The target is a bacterial restriction endonuclease.

Target sequence: MSTELELRRKWTLRAHGQQVVFIKKPIEHVHHVLMKAFLWALYLPAYPDLKVEVAIGDRYKPDVVSLDPADPHADPIFWGEAGQVSEAKTRSLVRRYRQTHFAIAKWKTGIHHIEANVAKALKGISLQAPVDILIFPEDSAERFISDGTIEITHDDLTWMRLGG

Starting binder sequence: MSKRDEFEEAVNNYFVGDEDQEFLKKLYAIIDEPEGNEEFHRRMEALLEKYKDSENGKRALEIYRAVFGQ

Nothing here is measured in a lab: every structure and every effect is a computed prediction.

## F15→R and D18→V

The binder's loop residue F15 rests against target Q84 and hydrogen-bonds to it through the backbone, while D18 grazes target W107 and K108. The F15→R, D18→V variant shows far poorer predicted binding. No reliable complex emerges, so the starting design remains the parent sequence, the best so far and the base for further swaps. Either change could have unsettled the loop.

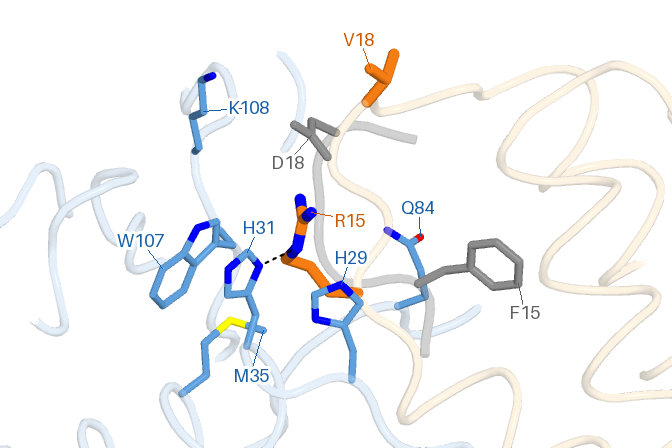
F15→R and D18→V near target Q84, W107 and K108, with old side chains gray, new ones orange and target residues blue. Only one of the repeated predictions is pictured each time, with dashes for its possible hydrogen bonds; only those that persist from model to model count as bonds in the text.

## V16→K and D18→E

Binder V16 nestles among target H29, H31, H32, M35 and W107, with a backbone hydrogen bond to W107; D18 lies at the rim. Together, V16→K and D18→E are a large predicted setback. The binder finds no convincing placement. Burying a charged lysine is probably more costly than lengthening an acid, though the swaps are not separated.

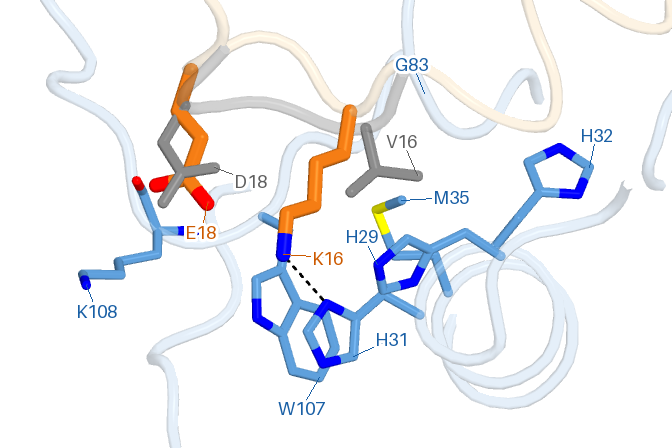
V16→K and D18→E with target H29, H31, H32, M35, W107 and K108.

## N13→H and L24→Q

In the binder's first helix, N13 touches and hydrogen-bonds to target H32 and pairs backbones with target H29. L24, in the second helix, brushes target Q84. If we introduce N13→H and L24→Q, we can expect looser binding. Histidine retains the packing and backbone pairing but loses the hydrogen bond to H32. Binder E8 also loses its salt bridge to target R59, and F15 loses part of its hold on Q84. Either swap may be responsible.

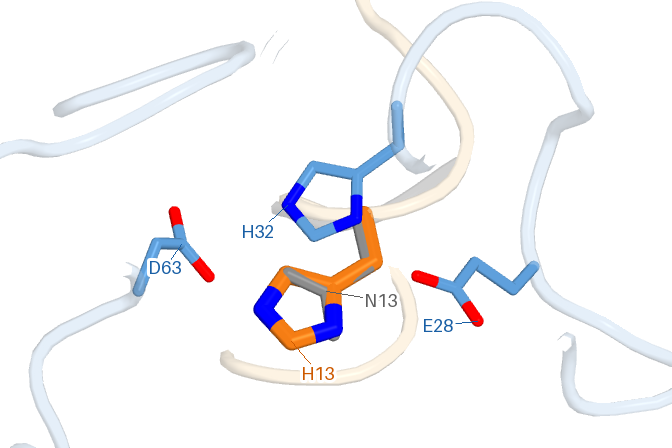
N13→H beside target E28, H32 and D63.

## I63→Y

I63, in the binder's fourth helix, leans on target I27. The I63→Y variant is predicted to show weaker binding than the parent sequence. Tyrosine keeps that contact and hydrogen-bonds to the I27 backbone, but despite other gains, binder N12 parts from target Q84. The larger ring may shift the binder in its site.

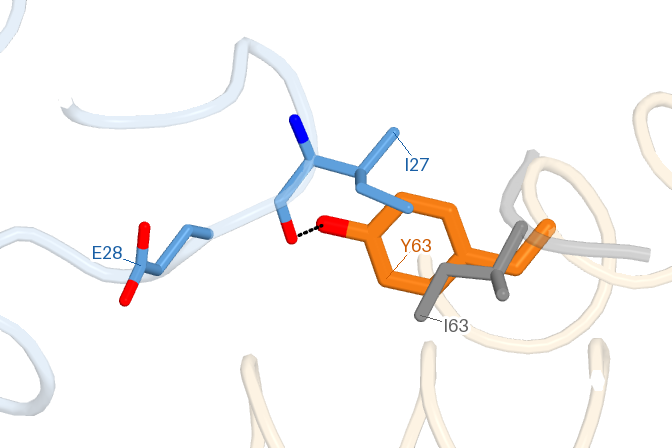
I63→Y beside target I27 and E28.

## N13→Y

This swap replaces only binder N13, the partner of target H29 and H32. Following N13→Y, the binder is predicted to hold the target about as tightly as the parent sequence does. Tyrosine preserves the backbone bond to H29 and spreads across target K25, E28 and H32. The added packing may offset lost hydrogen bonds to target H32 and Q84. The swap is not kept.

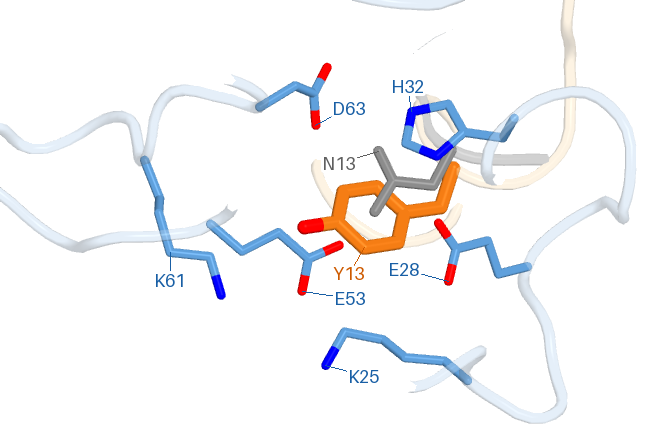
N13→Y with target K25, E28 and H32 among its neighbors.

## V16→L and L24→Q

Binder V16 occupies the target's histidine-lined pocket, and L24 only skims target Q84. Under V16→L and L24→Q, modelled binding is worse. Leucine still reaches the histidines and M35, but gives up both packing and backbone pairing with target W107, bonding to K106 instead. Binder Q24 makes no lasting contact. Leucine may seat the loop differently, although L24→Q could share the blame.

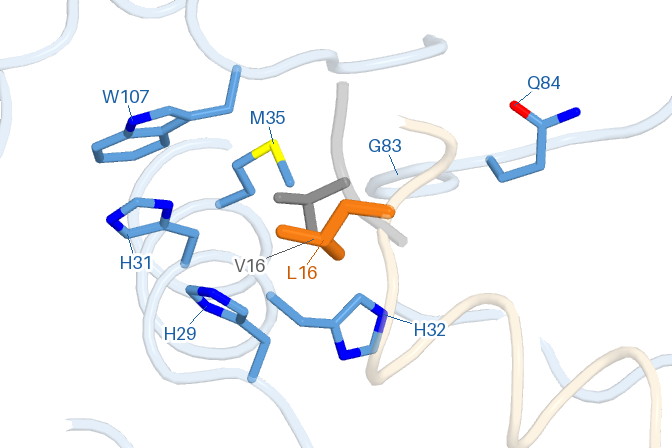
V16→L among target H29, H31, H32, M35 and W107.

## V16→F

Here the only swap is at binder V16, which sits against the target's three pocket histidines, M35 and W107. The V16→F variant shows much poorer computed binding, with no dependable bound arrangement. Hydrophobicity alone seems insufficient: the pocket probably suits valine's compact, branched shape and lacks room for a ring.

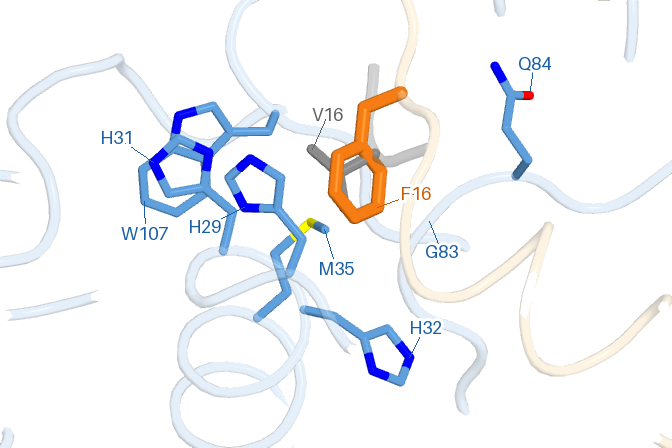
V16→F among target H29, H31, H32, M35 and W107.

## N12→D and Y28→T

Binder N12 touches target Q84 and pairs with its backbone, while Y28, in the second helix, lies against target Q84 and S86. The prediction for N12→D with Y28→T is an improvement, and both enter the parent sequence. Aspartate trades the backbone bond for a salt bridge to target K89, and threonine keeps both of tyrosine's partners. The new charge pair is a plausible cause, but neither swap is tested alone.

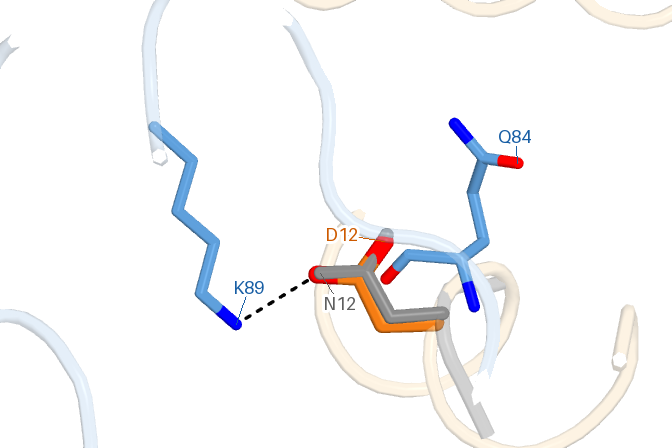
N12→D beside target Q84 and K89.

## D32→H and E35→K

D32, in the binder's second helix, hydrogen-bonds to target S86 and touches A88; the binder's loop residue E35 has no regular partner. If we introduce D32→H and E35→K, predicted binding holds steady, and the pair is not adopted. Histidine reproduces aspartate's contacts and lysine gains none, suggesting that S86 does not need a charged partner.

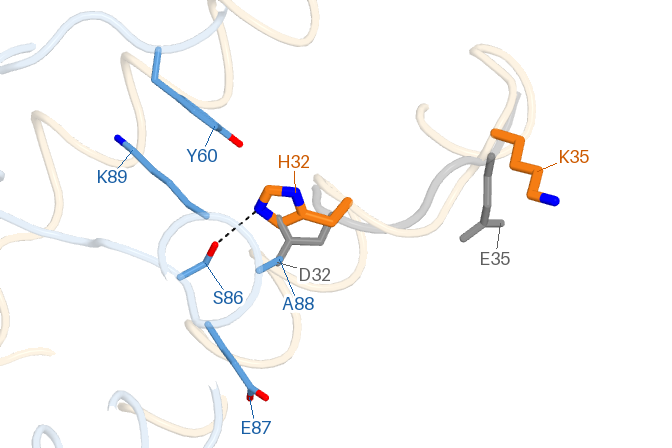
D32→H and E35→K with target S86, E87, A88 and K89.

## D20→S

D20 lies in the binder loop that carries V16 and makes no sustained target contact. The D20→S variant is expected to show weaker binding than the parent sequence. Serine also stays clear of the target, while binder D18 slips off target K108 and D12 gains a backbone bond to target Q84. These contacts explain little; D20 may help through loop shape or overall charge.

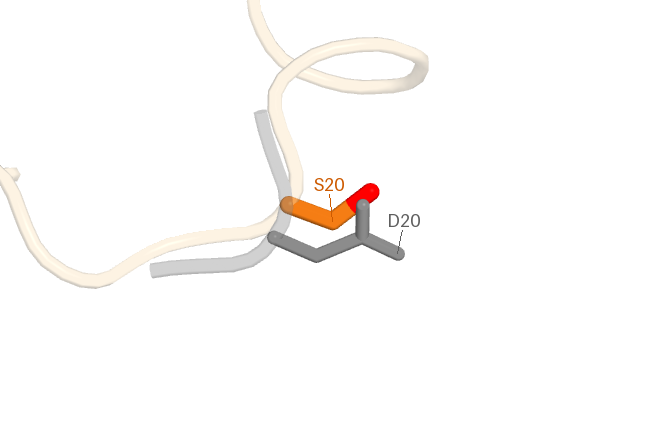
D20→S, with no target residue close enough to be drawn.

## D32→H and N56→D

Binder D32 meets target S86 and A88, whereas N56, in the fourth helix, has no settled target contact. Following D32→H and N56→D, the binder is predicted to hold the target more tightly, and both swaps are carried forward. Histidine keeps the same partners and D56 finds none, so the contacts do not explain the gain. Since D32→H was neutral alongside E35→K, the more negative net charge of this variant may matter.

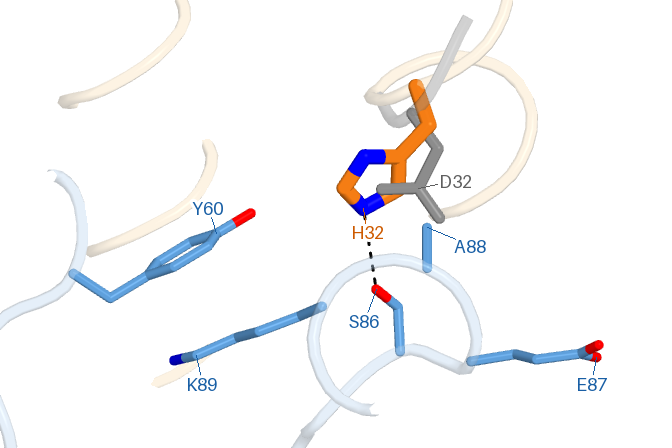
D32→H near target S86, E87 and A88.

## R59→E and A66→V

In the current parent sequence, neither R59 nor A66 of the binder's fourth helix consistently touches the target. Under R59→E and A66→V, computed binding is essentially unaffected, and neither is retained. Valine reaches target I27 and binder E9 forms a salt bridge with target K25, but the binder's own K25 approaches target K120. That repulsion may cancel the gains.

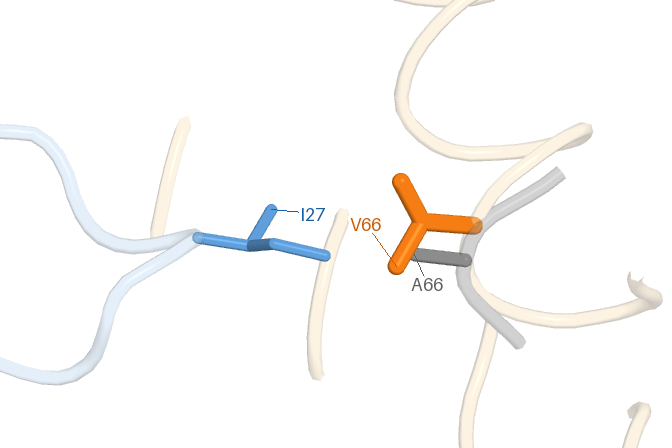
A66→V beside target I27.

## V11→L

V11, in the binder's first helix, makes only glancing contact with target Q84. The V11→L variant shows practically unchanged predicted binding and is set aside. Leucine is just as marginal a contact, which probably leaves its extra carbon little to contribute.

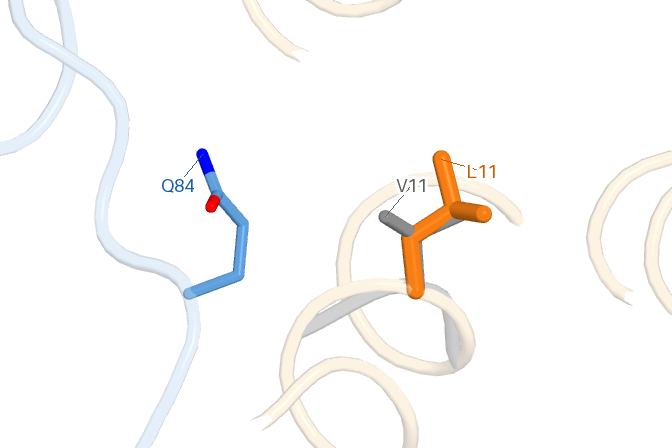
V11→L near target Q84.

## A10→D and F15→K

Binder A10 grazes target I27, and F15 pairs backbones with target Q84. A10→D with F15→K amounts to a severe predicted setback, leaving no trustworthy complex. Both variants with a positive charge at position 15 fare very badly, hinting that the phenyl ring supports the loop. Each has a second swap, however, and an acid beside nonpolar I27 could also be costly.

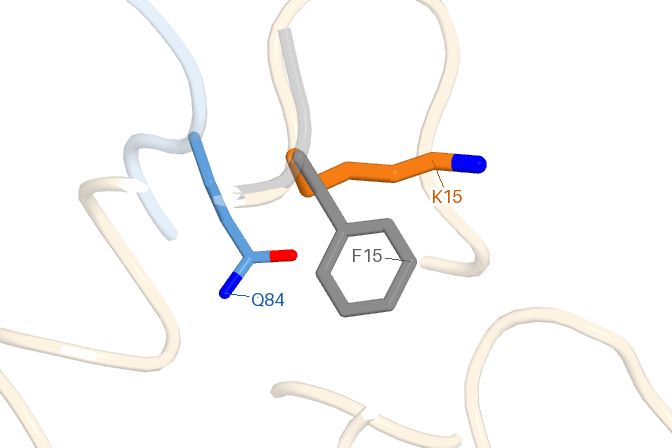
F15→K beside target Q84.

## Y14→F

Y14 ends the binder's first helix and rests on target H29. If we introduce Y14→F, we see steady binding in the prediction. Phenylalanine touches target I27 and E28 as well as H29, so the hydroxyl appears dispensable. The parent sequence keeps its tyrosine.

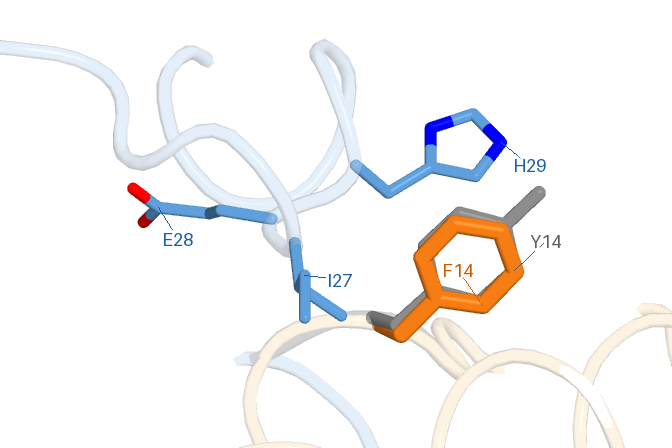
Y14→F with target I27, E28 and H29.

## E9→D

E9, in the binder's first helix, just reaches target K61. The E9→D variant is predicted to show stronger binding than the parent sequence, which it replaces. Aspartate forms a salt bridge with target R59, and binder D5 adds a backbone hydrogen bond to the same arginine. Because the charge is unchanged, the benefit likely comes from where the shorter side chain places it.

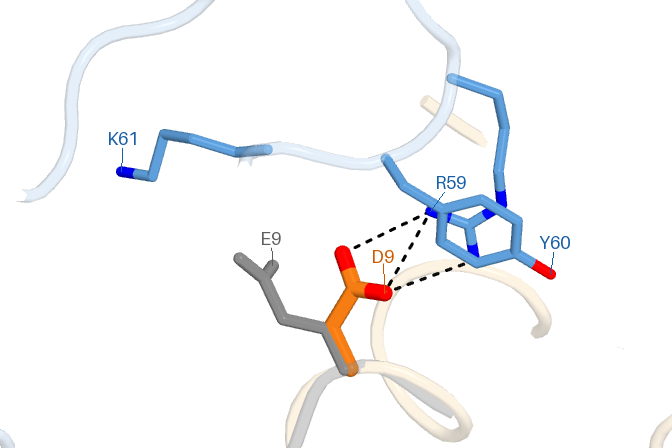
E9→D with target R59, Y60 and K61.

## D12→N and D18→G

Binder D12 forms the salt bridge to target K89, and D18 lies against target K108. Following D12→N and D18→G, the binder is expected to bind less tightly. Asparagine recovers its packing and backbone bond with target Q84 but loses the bridge. Glycine only skims the surface, and binder G17 loses its backbone bond to target T109. Removing two acids near lysines, and perhaps loosening the loop, could account for the decline.

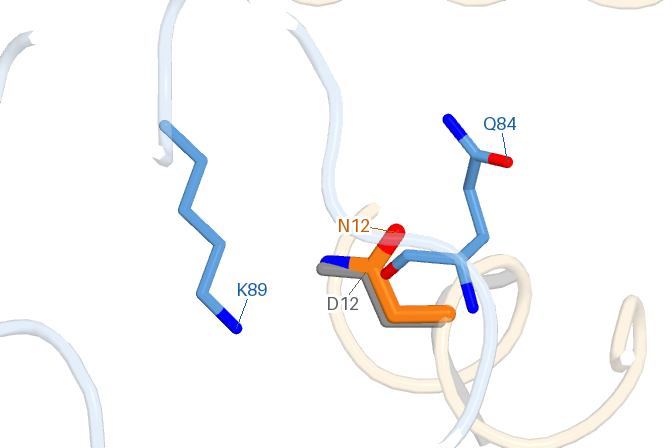
D12→N beside target Q84 and K89.

## D12→L and V16→L

Binder D12 pairs with target K89, while V16 fills the pocket beside target W107. Under D12→L and V16→L, predicted binding is far worse, and no credible placement remains. Leucine cannot form the salt bridge, and it fitted the pocket differently in an earlier variant, so two penalties may be combining.

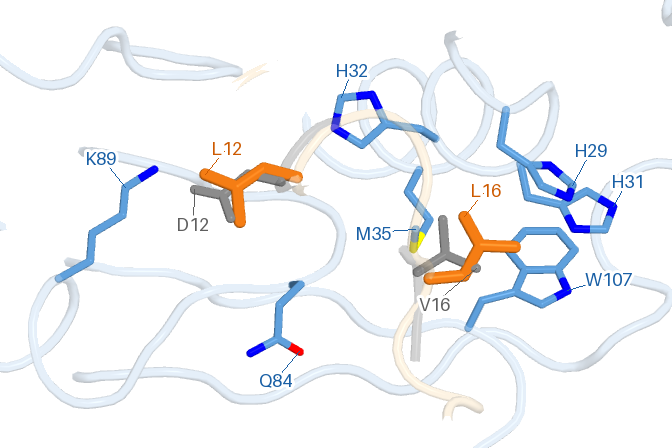
D12→L and V16→L with target H29, H31, H32, M35, Q84, K89 and W107.

## What the target wants

The best design carries E9→D, N12→D, Y28→T, D32→H and N56→D. Its interface is confidently modelled, and its predicted binding is far better than that of the starting design.

Final binder sequence: MSKRDEFEDAVDNYFVGDEDQEFLKKLTAIIHEPEGNEEFHRRMEALLEKYKDSEDGKRALEIYRAVFGQ

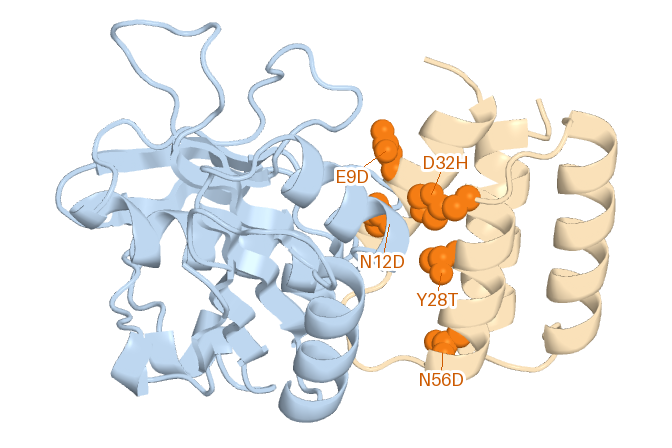
The whole final complex, with the target pale blue, the binder pale orange and side chains that differ from the start as orange spheres.

The predictions favor a compact valine at binder position 16, seated among target H29, H31, H32, M35 and W107. Backbone hydrogen bonds frame it, joining binder N13, F15, V16 and G17 to target H29, Q84, W107 and T109, respectively. The predictions also favor an acidic first helix, with D5, E8 and D9 around target R59 and D12 facing target K89. At position 9, aspartate is preferred to glutamate.

Other binder positions appear more tolerant: 13 accepts asparagine or tyrosine, 14 tyrosine or phenylalanine, and 32 aspartate or histidine, while threonine suffices at 28. The predictions argue against a bulky ring at 16, tyrosine in place of I63, and serine in place of D20, even though that acid has no steady partner. Less directly, paired swaps caution against lysine or leucine at 16, a positive charge at 15, and removing the acids at 12 and 18.